# Minibinder variants against an Ap4A hydrolase of the HIT family

The target is diadenosine tetraphosphate (Ap4A) hydrolase, a HIT family hydrolase from Gammaproteobacteria.

Target sequence: MFELDERLQSDCLDLGQLNLCKVLLLKDANYPWVILVPMRDDIKEIYDLDELDQEQLIWESSFVSKALAKCFDADKMNVAALGNVVSQCHIHHVVRTVDDPAWPNPVWGAVPPRGYTREQLTSRGKEIQQALKTSVFIPANLDN

Starting minibinder sequence: SNVEALLRPEDSPKLRKLKTYKINRAIHDAEQIEIKGVKKIIAMYIMLIAQAKNEEEAKAIVKEFRKVMREIEKLLKQ

Co-folded model of the target and the binder:
Amino acid sequence: MFELDERLQSDCLDLGQLNLCKVLLLKDANYPWVILVPMRDDIKEIYDLDELDQEQLIWESSFVSKALAKCFDADKMNVAALGNVVSQCHIHHVVRTVDDPAWPNPVWGAVPPRGYTREQLTSRGKEIQQALKTSVFIPANLDN
Amino acid sequence: SNVEALLRPEDSPKLRKLKTYKINRAIHDAEQIEIKGVKKIIAMYIMLIAQAKNEEEAKAIVKEFRKVMREIEKLLKQ
Repeated sequence: MFELDERLQSDCLDLGQLNLCKVLLLKDANYPWVILVPMRDDIKEIYDLDELDQEQLIWESSFVSKALAKCFDADKMNVAALGNVVSQCHIHHVVRTVDDPAWPNPVWGAVPPRGYTREQLTSRGKEIQQALKTSVFIPANLDN
Repeated sequence: SNVEALLRPEDSPKLRKLKTYKINRAIHDAEQIEIKGVKKIIAMYIMLIAQAKNEEEAKAIVKEFRKVMREIEKLLKQ
């Protein structure tokens, strides 16, 4: 049975799911930052997924990247499978603009995370859900 | 769901997963395309993949569809 890592649960807002991945918004207001987590048991690395799921992961990553880039007028998308403390496989999708606080450096270790207010988090979450709105995306209820 | 209604009852779990991914992707692609002729090609593909008897047949259908869609894309860019 798939279970999301506790740190990802606490650090992210659940936006919904695609066919393979759960879609999360990381709670760092410095960047529009989405994390995809394959909903499979015992997956630490991409190579732990079977061939069909690896192909599907790339498709879903590309779909999310395009939607985010359009929604936030990205100069670049940064896509990374970085993470040692959370062993569960999770793929970061970070919208980068030339005026973001870390440009042109990676966001990891660049500036302290900024908190969202509850309203800001919900608003950005809904904005991203709208950008992902298609038959392949099932949004989570953000109004709890 | 909509996709499950298209699948054969006897499909293996692996074949069901393959069909689900390919059909959902095709439905998404069809939503992004305004050209009626291309939508019909995608609809035909969905029917063919849904009726595939095994993974080998399904993969062959996927391969031919990719060829067709690449040619369509080239024509649309001219």

All structures and binding effects described here come from computational predictions of the complex, not from measurements.

## 1. Variant E31K

E31K is predicted to render the binder far less sticky toward the target. In the starting design, which serves as the baseline, binder Glu31 on helix 2 hydrogen-bonds to target Ser135. With lysine, no reliable complex emerges. The site may need a hydrogen-bond acceptor, which lysine's charged amine cannot supply. Glu31 stays.

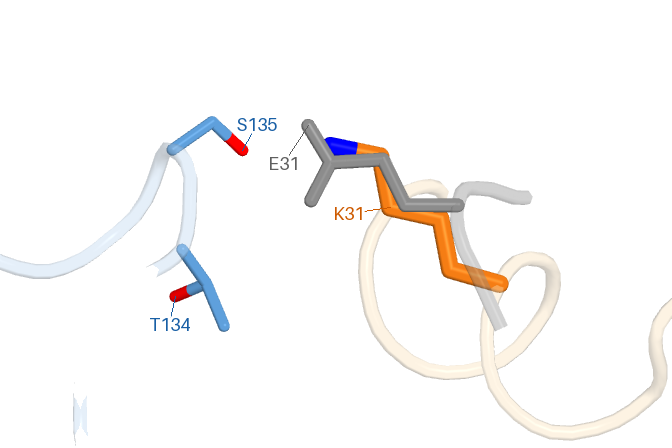
E31K, laid onto the baseline pose near target Thr134 and Ser135, with the old side chain gray, the new one orange and target residues blue. Each close-up shows one of several predicted models, with close polar atoms joined by dashes; only those that persist from model to model count as bonds in the text.

## 2. Variant L18M

What L18M does, basically, is reduce predicted binding sharply. Binder Leu18, on helix 2, rests against target Leu52, whereas the methionine variant cannot be placed on the target with confidence. Methionine is also hydrophobic, so its greater flexibility may be the cost, though no contact shows this. Leu18 is kept.

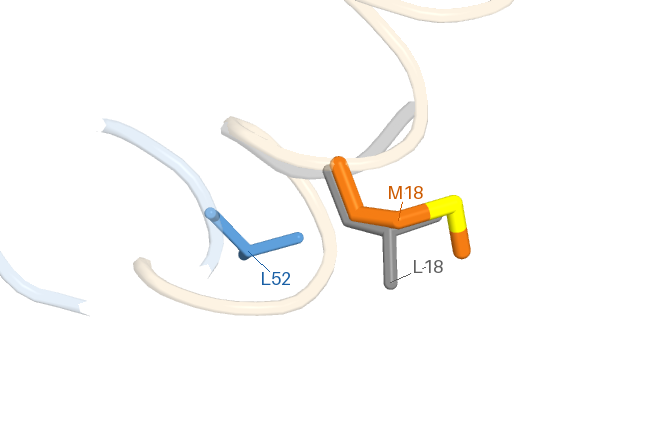
L18M beside target Leu52.

## 3. Variant L18F

Introduced into the baseline, L18F produces essentially no net change in modelled binding. Phenylalanine meets target Leu52 as leucine does, suggesting room for a larger nonpolar group. The salt bridge from binder Lys22 to target Glu55 disappears without an evident net penalty. The replacement is not carried forward.

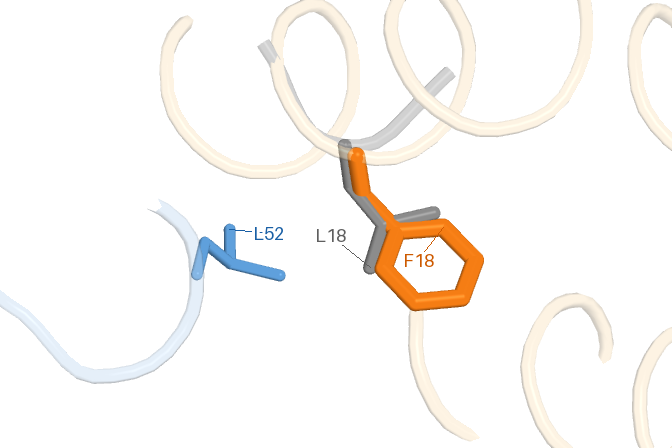
L18F beside target Leu52.

## 4. Variant N24R

Predicted affinity (N24R): a steep decline from the baseline. Binder Asn24, on helix 2, lies against target Asn19 and hydrogen-bonds to it. The arginine variant has no dependable bound arrangement, perhaps because a long, charged side chain cannot reproduce this close polar pairing. Asn24 stays.

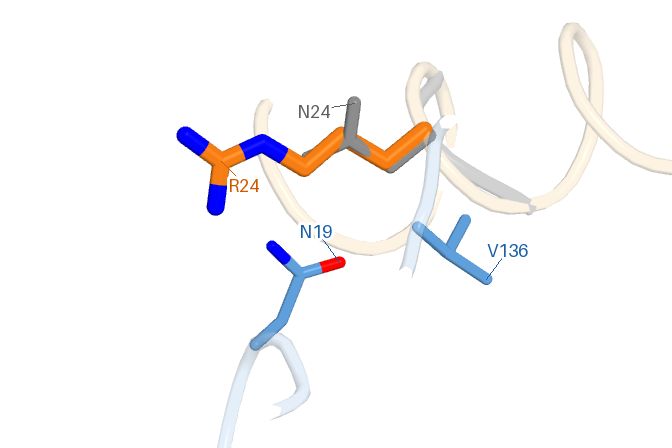
N24R, laid onto the baseline pose near target Asn19 and Val136.

## 5. Variant L18K

In the prediction, L18K renders the binder much less sticky toward the target. The baseline has a nonpolar contact between binder Leu18 and target Leu52; with lysine, the binder's placement becomes uncertain. Partly burying a charge against leucine is a plausible penalty. Leu18 remains.

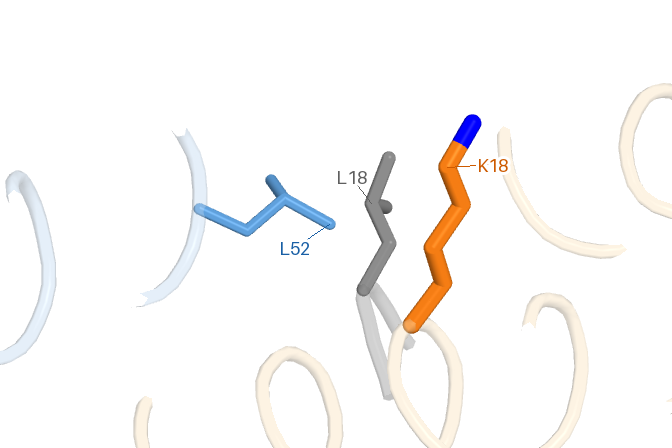
L18K beside target Leu52.

## 6. Variant L18E

What L18E does is greatly reduce computed binding. Glutamate, like lysine, leaves no trustworthy complex when it replaces the leucine facing target Leu52. Since both charges fare badly, the preference seems to be for a suitably shaped nonpolar group. The baseline is unchanged.

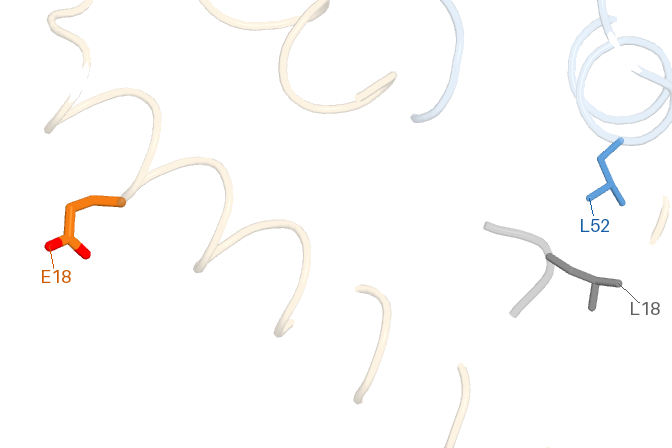
L18E, laid onto the baseline pose beside target Leu52.

## 7. Variant S1N

Introduced into the baseline, S1N leaves predicted binding about where it was. Binder position 1 lies in the N-terminal loop, where neither serine nor asparagine keeps a consistent contact with the target. An exchange of small polar residues here has little to act on, and Ser1 is retained.

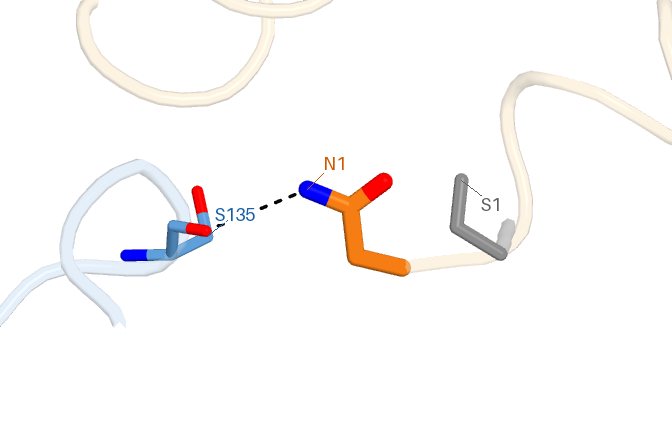
S1N, with the baseline binder laid onto the variant's pose and target Ser135 drawn.

## 8. Variant R25Q

Predicted affinity (R25Q): a large improvement over the baseline. Binder Arg25, on helix 2, lies against target Trp59. Glutamine preserves that contact and adds a hydrogen bond to target Gln56, while binder Lys22 loses its salt bridge to target Glu55. The gain may come from the new bond, from removing a bulky charged group beside the tryptophan, or both. R25Q joins the baseline.

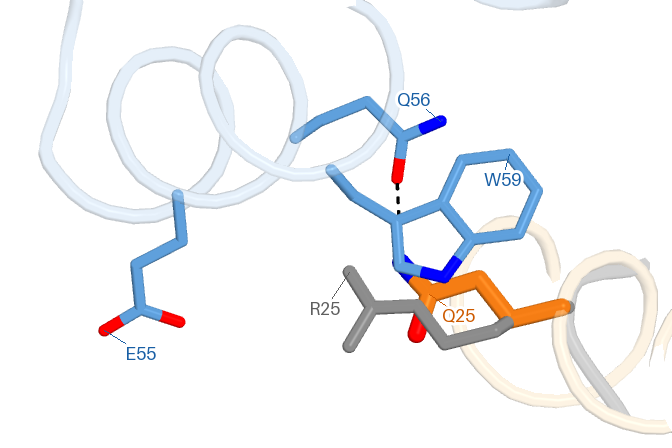
R25Q with target Glu55, Gln56 and Trp59.

## 9. Variant H28Y

H28Y renders the modelled binder stickier toward the target. Binder His28, on helix 2, touches target Trp59, Phe63 and Thr134 and, in this baseline, hydrogen-bonds to Thr134. Tyrosine gives up that bond but keeps the packing and extends it to target Val136. The larger ring probably covers this mostly nonpolar patch better.

Nearby, binder Glu31 settles against target Ser135 and loses a hydrogen bond to target Thr134, while binder Asn24 loses contact with target Val136. H28Y is carried forward with R25Q.

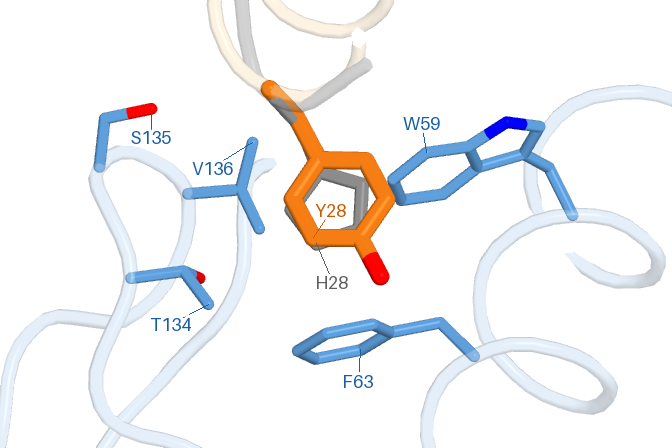
H28Y with target Trp59, Phe63, Thr134, Ser135 and Val136.

## 10. Variant N54T

N54T basically leaves predicted binding as it was. Binder position 54 sits in a loop, and neither asparagine nor threonine engages the target in a sustained way, which fits the neutral result. The baseline keeps Asn54.

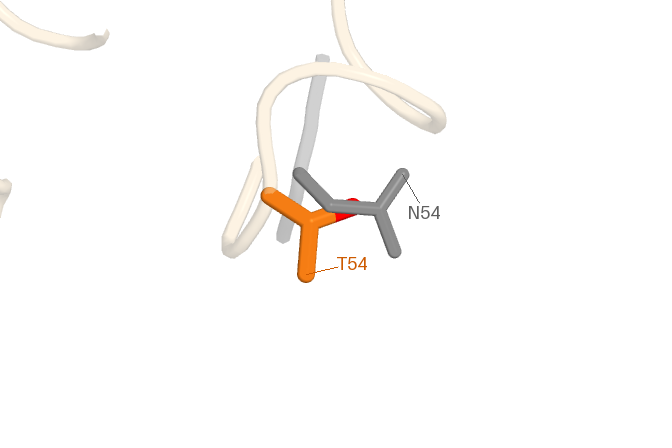
N54T, with no target residue near enough to be drawn.

## 11. Variant Q25F

Introduced into the baseline, Q25F produces a large loss in computed binding. Binder Gln25 hydrogen-bonds to target Gln56 and rests on target Trp59; phenylalanine instead contacts target Glu60 and Phe63. Binder Tyr28 also loses its hold on Trp59. The added ring may be too bulky for this spot, disturbing the packing around the tryptophan. Q25F is set aside.

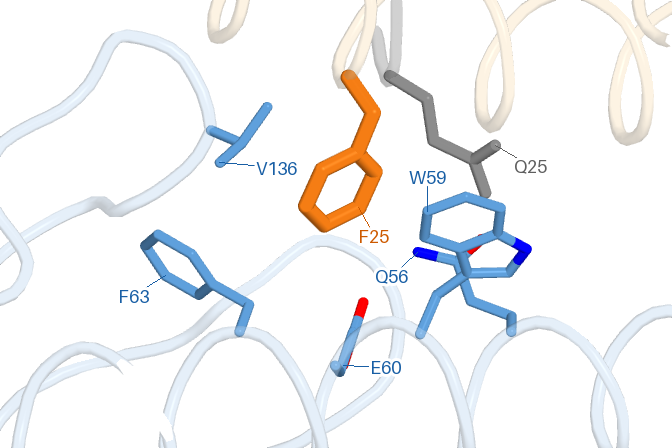
Q25F with target Gln56, Trp59, Glu60, Phe63 and Val136.

## 12. Variant L18V

Predicted affinity (L18V): no real departure from the baseline. Although shorter than leucine, binder Val18 still reaches target Leu52. Leucine, phenylalanine and valine are all tolerated and methionine is not, so a branched or aromatic hydrophobe may matter more than exact size. Leu18 stays.

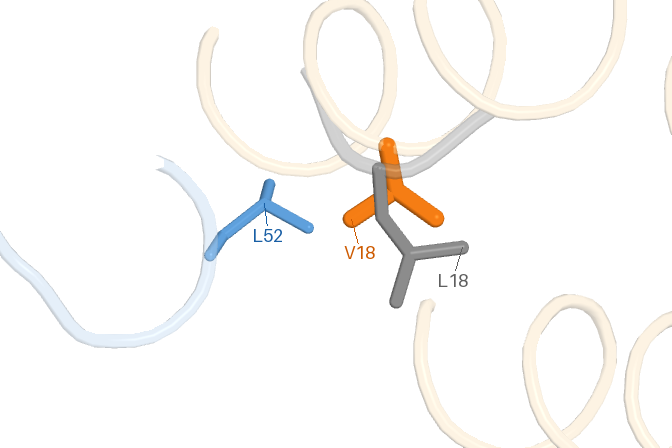
L18V beside target Leu52.

## 13. Variant Q25I

Q25I is predicted to make the binder stickier toward the target. Binder Ile25 keeps the contact with target Trp59 but cannot form glutamine's hydrogen bond to target Gln56, and the salt bridge from binder Lys22 to target Glu55 returns. The hydrogen bond is evidently dispensable. A compact, uncharged side chain, preferably nonpolar, seems to suit Trp59, which also fits the poorer results with arginine and phenylalanine. Ile25 enters the baseline alongside Tyr28.

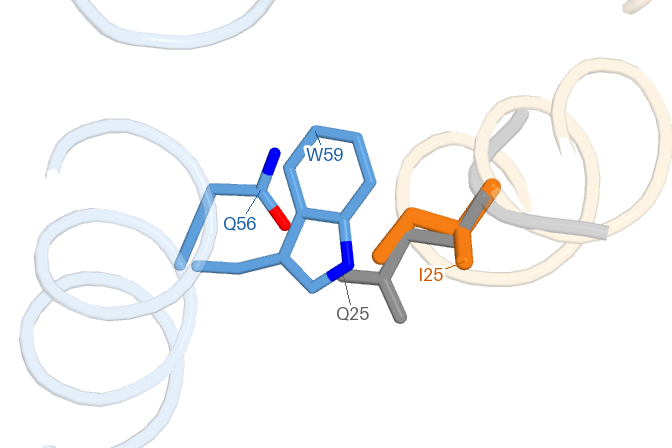
Q25I with target Gln56 and Trp59.

## 14. Variant Y21W

What Y21W does is cut predicted binding severely. Binder Tyr21, on helix 2, nestles against target Asn19, Leu52 and Gln56 and hydrogen-bonds to target Arg40 and Asp53. Tryptophan yields no convincing bound structure. Its wider ring lacks the hydroxyl that can both donate and accept hydrogen bonds, so shape and polarity may each be mismatched. Tyr21 is kept.

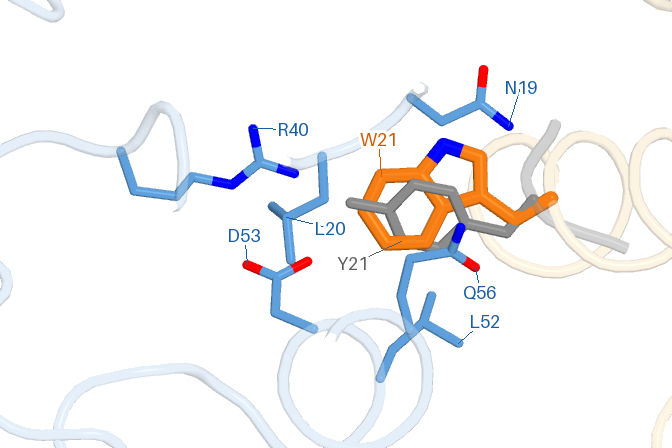
Y21W with target Asn19, Leu20, Arg40, Leu52, Asp53 and Gln56.

## 15. Variant K17H

Introduced into the baseline, K17H produces a major loss in modelled binding. Binder Lys17, on helix 2, forms salt bridges with target Asp50 and Asp53 and leans on target Leu52, despite the nearby positive charge of target Arg40. With histidine, the docking is uncertain. Being shorter and mostly neutral, it probably cannot serve the acidic pair. Lys17 stays.

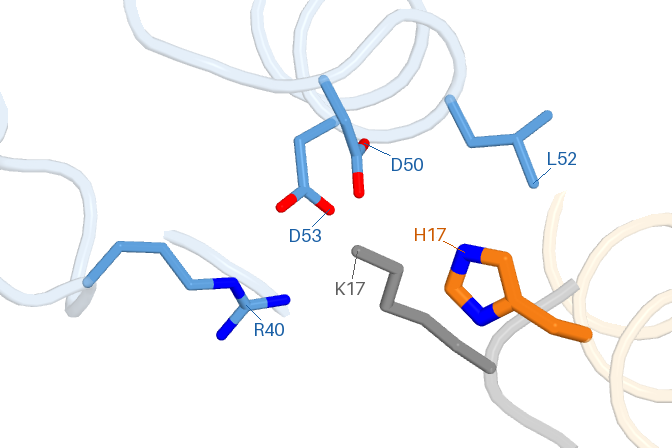
K17H with target Arg40, Asp50, Leu52 and Asp53.

## 16. Variant Y28I

Predicted affinity (Y28I): a decline from the baseline. Binder Ile28 retains tyrosine's contacts with target Trp59, Thr134 and Val136 but no longer reaches target Phe63. Binder Asn24 regains contact with Val136, without making up the difference. Nonpolar character alone appears insufficient without the reach of a ring. Tyr28 remains.

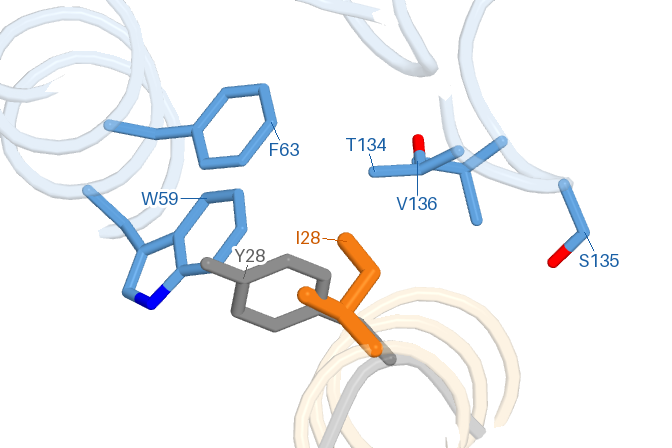
Y28I with target Trp59, Phe63, Thr134, Ser135 and Val136.

## 17. Variant Y21H

Y21H is expected to render the binder far less sticky toward the target. Binder His21 still touches target Leu52 and Gln56 and hydrogen-bonds to target Asp53. However, tyrosine's packing against target Asn19 and its bond to target Arg40 are gone. The smaller ring apparently cannot span the whole site, and Tyr21 is retained.

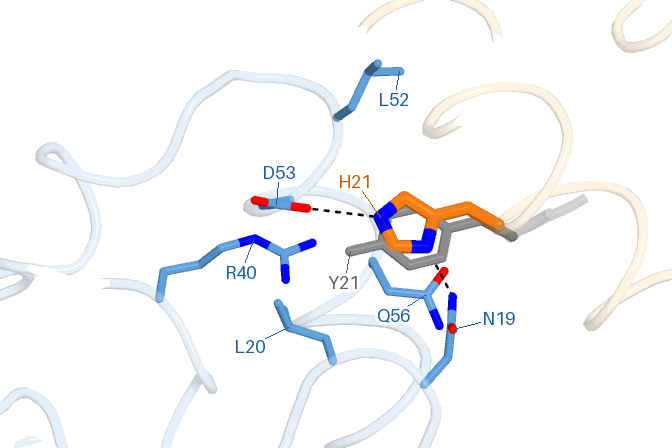
Y21H with target Asn19, Leu20, Arg40, Leu52, Asp53 and Gln56.

## 18. Variant Y28Q

What Y28Q does, basically, is reduce computed binding by a wide margin. Binder Gln28 contacts target Trp59, Phe63 and Thr134 and adds a hydrogen bond to Thr134, but drops tyrosine's contact with target Val136. Binder Asn24 also loses its hydrogen bond to target Asn19. A flexible amide seems a poor substitute for a broad aromatic face. Tyr28 stays.

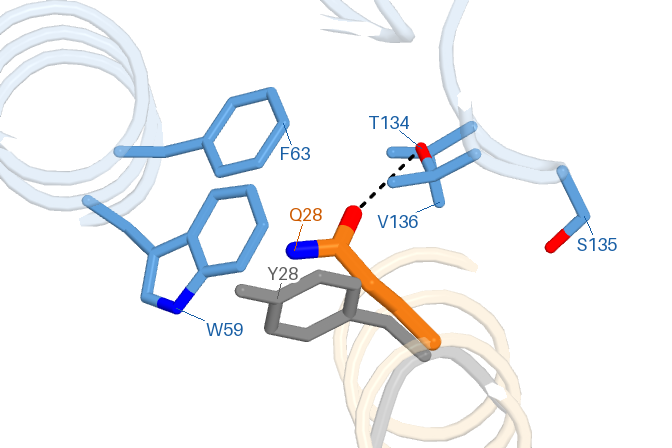
Y28Q with target Trp59, Phe63, Thr134, Ser135 and Val136.

## 19. Variant N24L

Introduced into the baseline, N24L produces a heavy loss in predicted binding. Binder Asn24 packs against target Asn19 and hydrogen-bonds to it, whereas leucine only grazes target Asn19 and Val136. Together with the arginine result, this suggests that the position needs both modest size and polarity. Asn24 is kept.

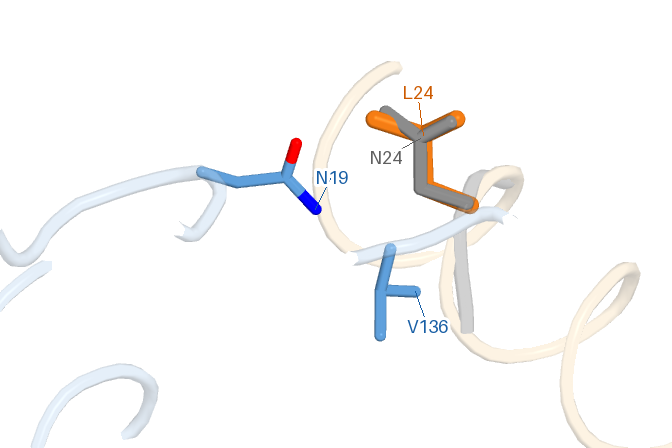
N24L with target Asn19 and Val136.

## Final design and what the target wants

The best design overall carries R25I/H28Y relative to the start. It is predicted to bind far better than the starting design, and its interface is modelled with confidence.

Final sequence: SNVEALLRPEDSPKLRKLKTYKINIAIYDAEQIEIKGVKKIIAMYIMLIAQAKNEEEAKAIVKEFRKVMREIEKLLKQ

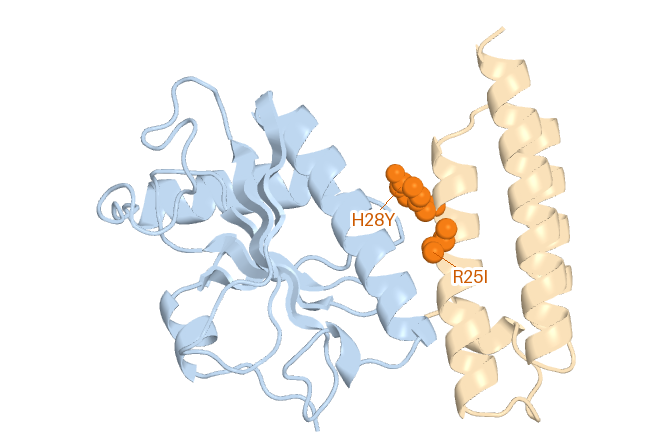
The whole final complex, with the target pale blue, the binder pale orange and the side chains changed by R25I/H28Y as orange spheres.

The predictions favor an interface carried by binder helix 2. Toward one end, they favor Lys17 for its positive charge beside target Asp50 and Asp53, and a branched or aromatic hydrophobe at binder position 18 against target Leu52. Binder Tyr21 combines ring packing with hydrogen bonds to target Arg40 and Asp53, and binder Asn24 supplies a short polar partner for target Asn19. The salt bridge from binder Lys22 to target Glu55 appears less important.

Farther along, they favor nonpolar coverage of target Trp59: a compact isoleucine at binder position 25, and a tyrosine at 28 that also reaches target Phe63, Thr134 and Val136. Binder Glu31 completes the interface by hydrogen-bonding to target Ser135, including its backbone.

On the binder, the predictions disfavor histidine at 17, methionine or a charge at 18, tryptophan or histidine at 21, arginine or leucine at 24, arginine or phenylalanine at 25, isoleucine or glutamine at 28, and charge reversal at 31. Around target Trp59, well-fitted packing appears to be worth more than an added hydrogen bond.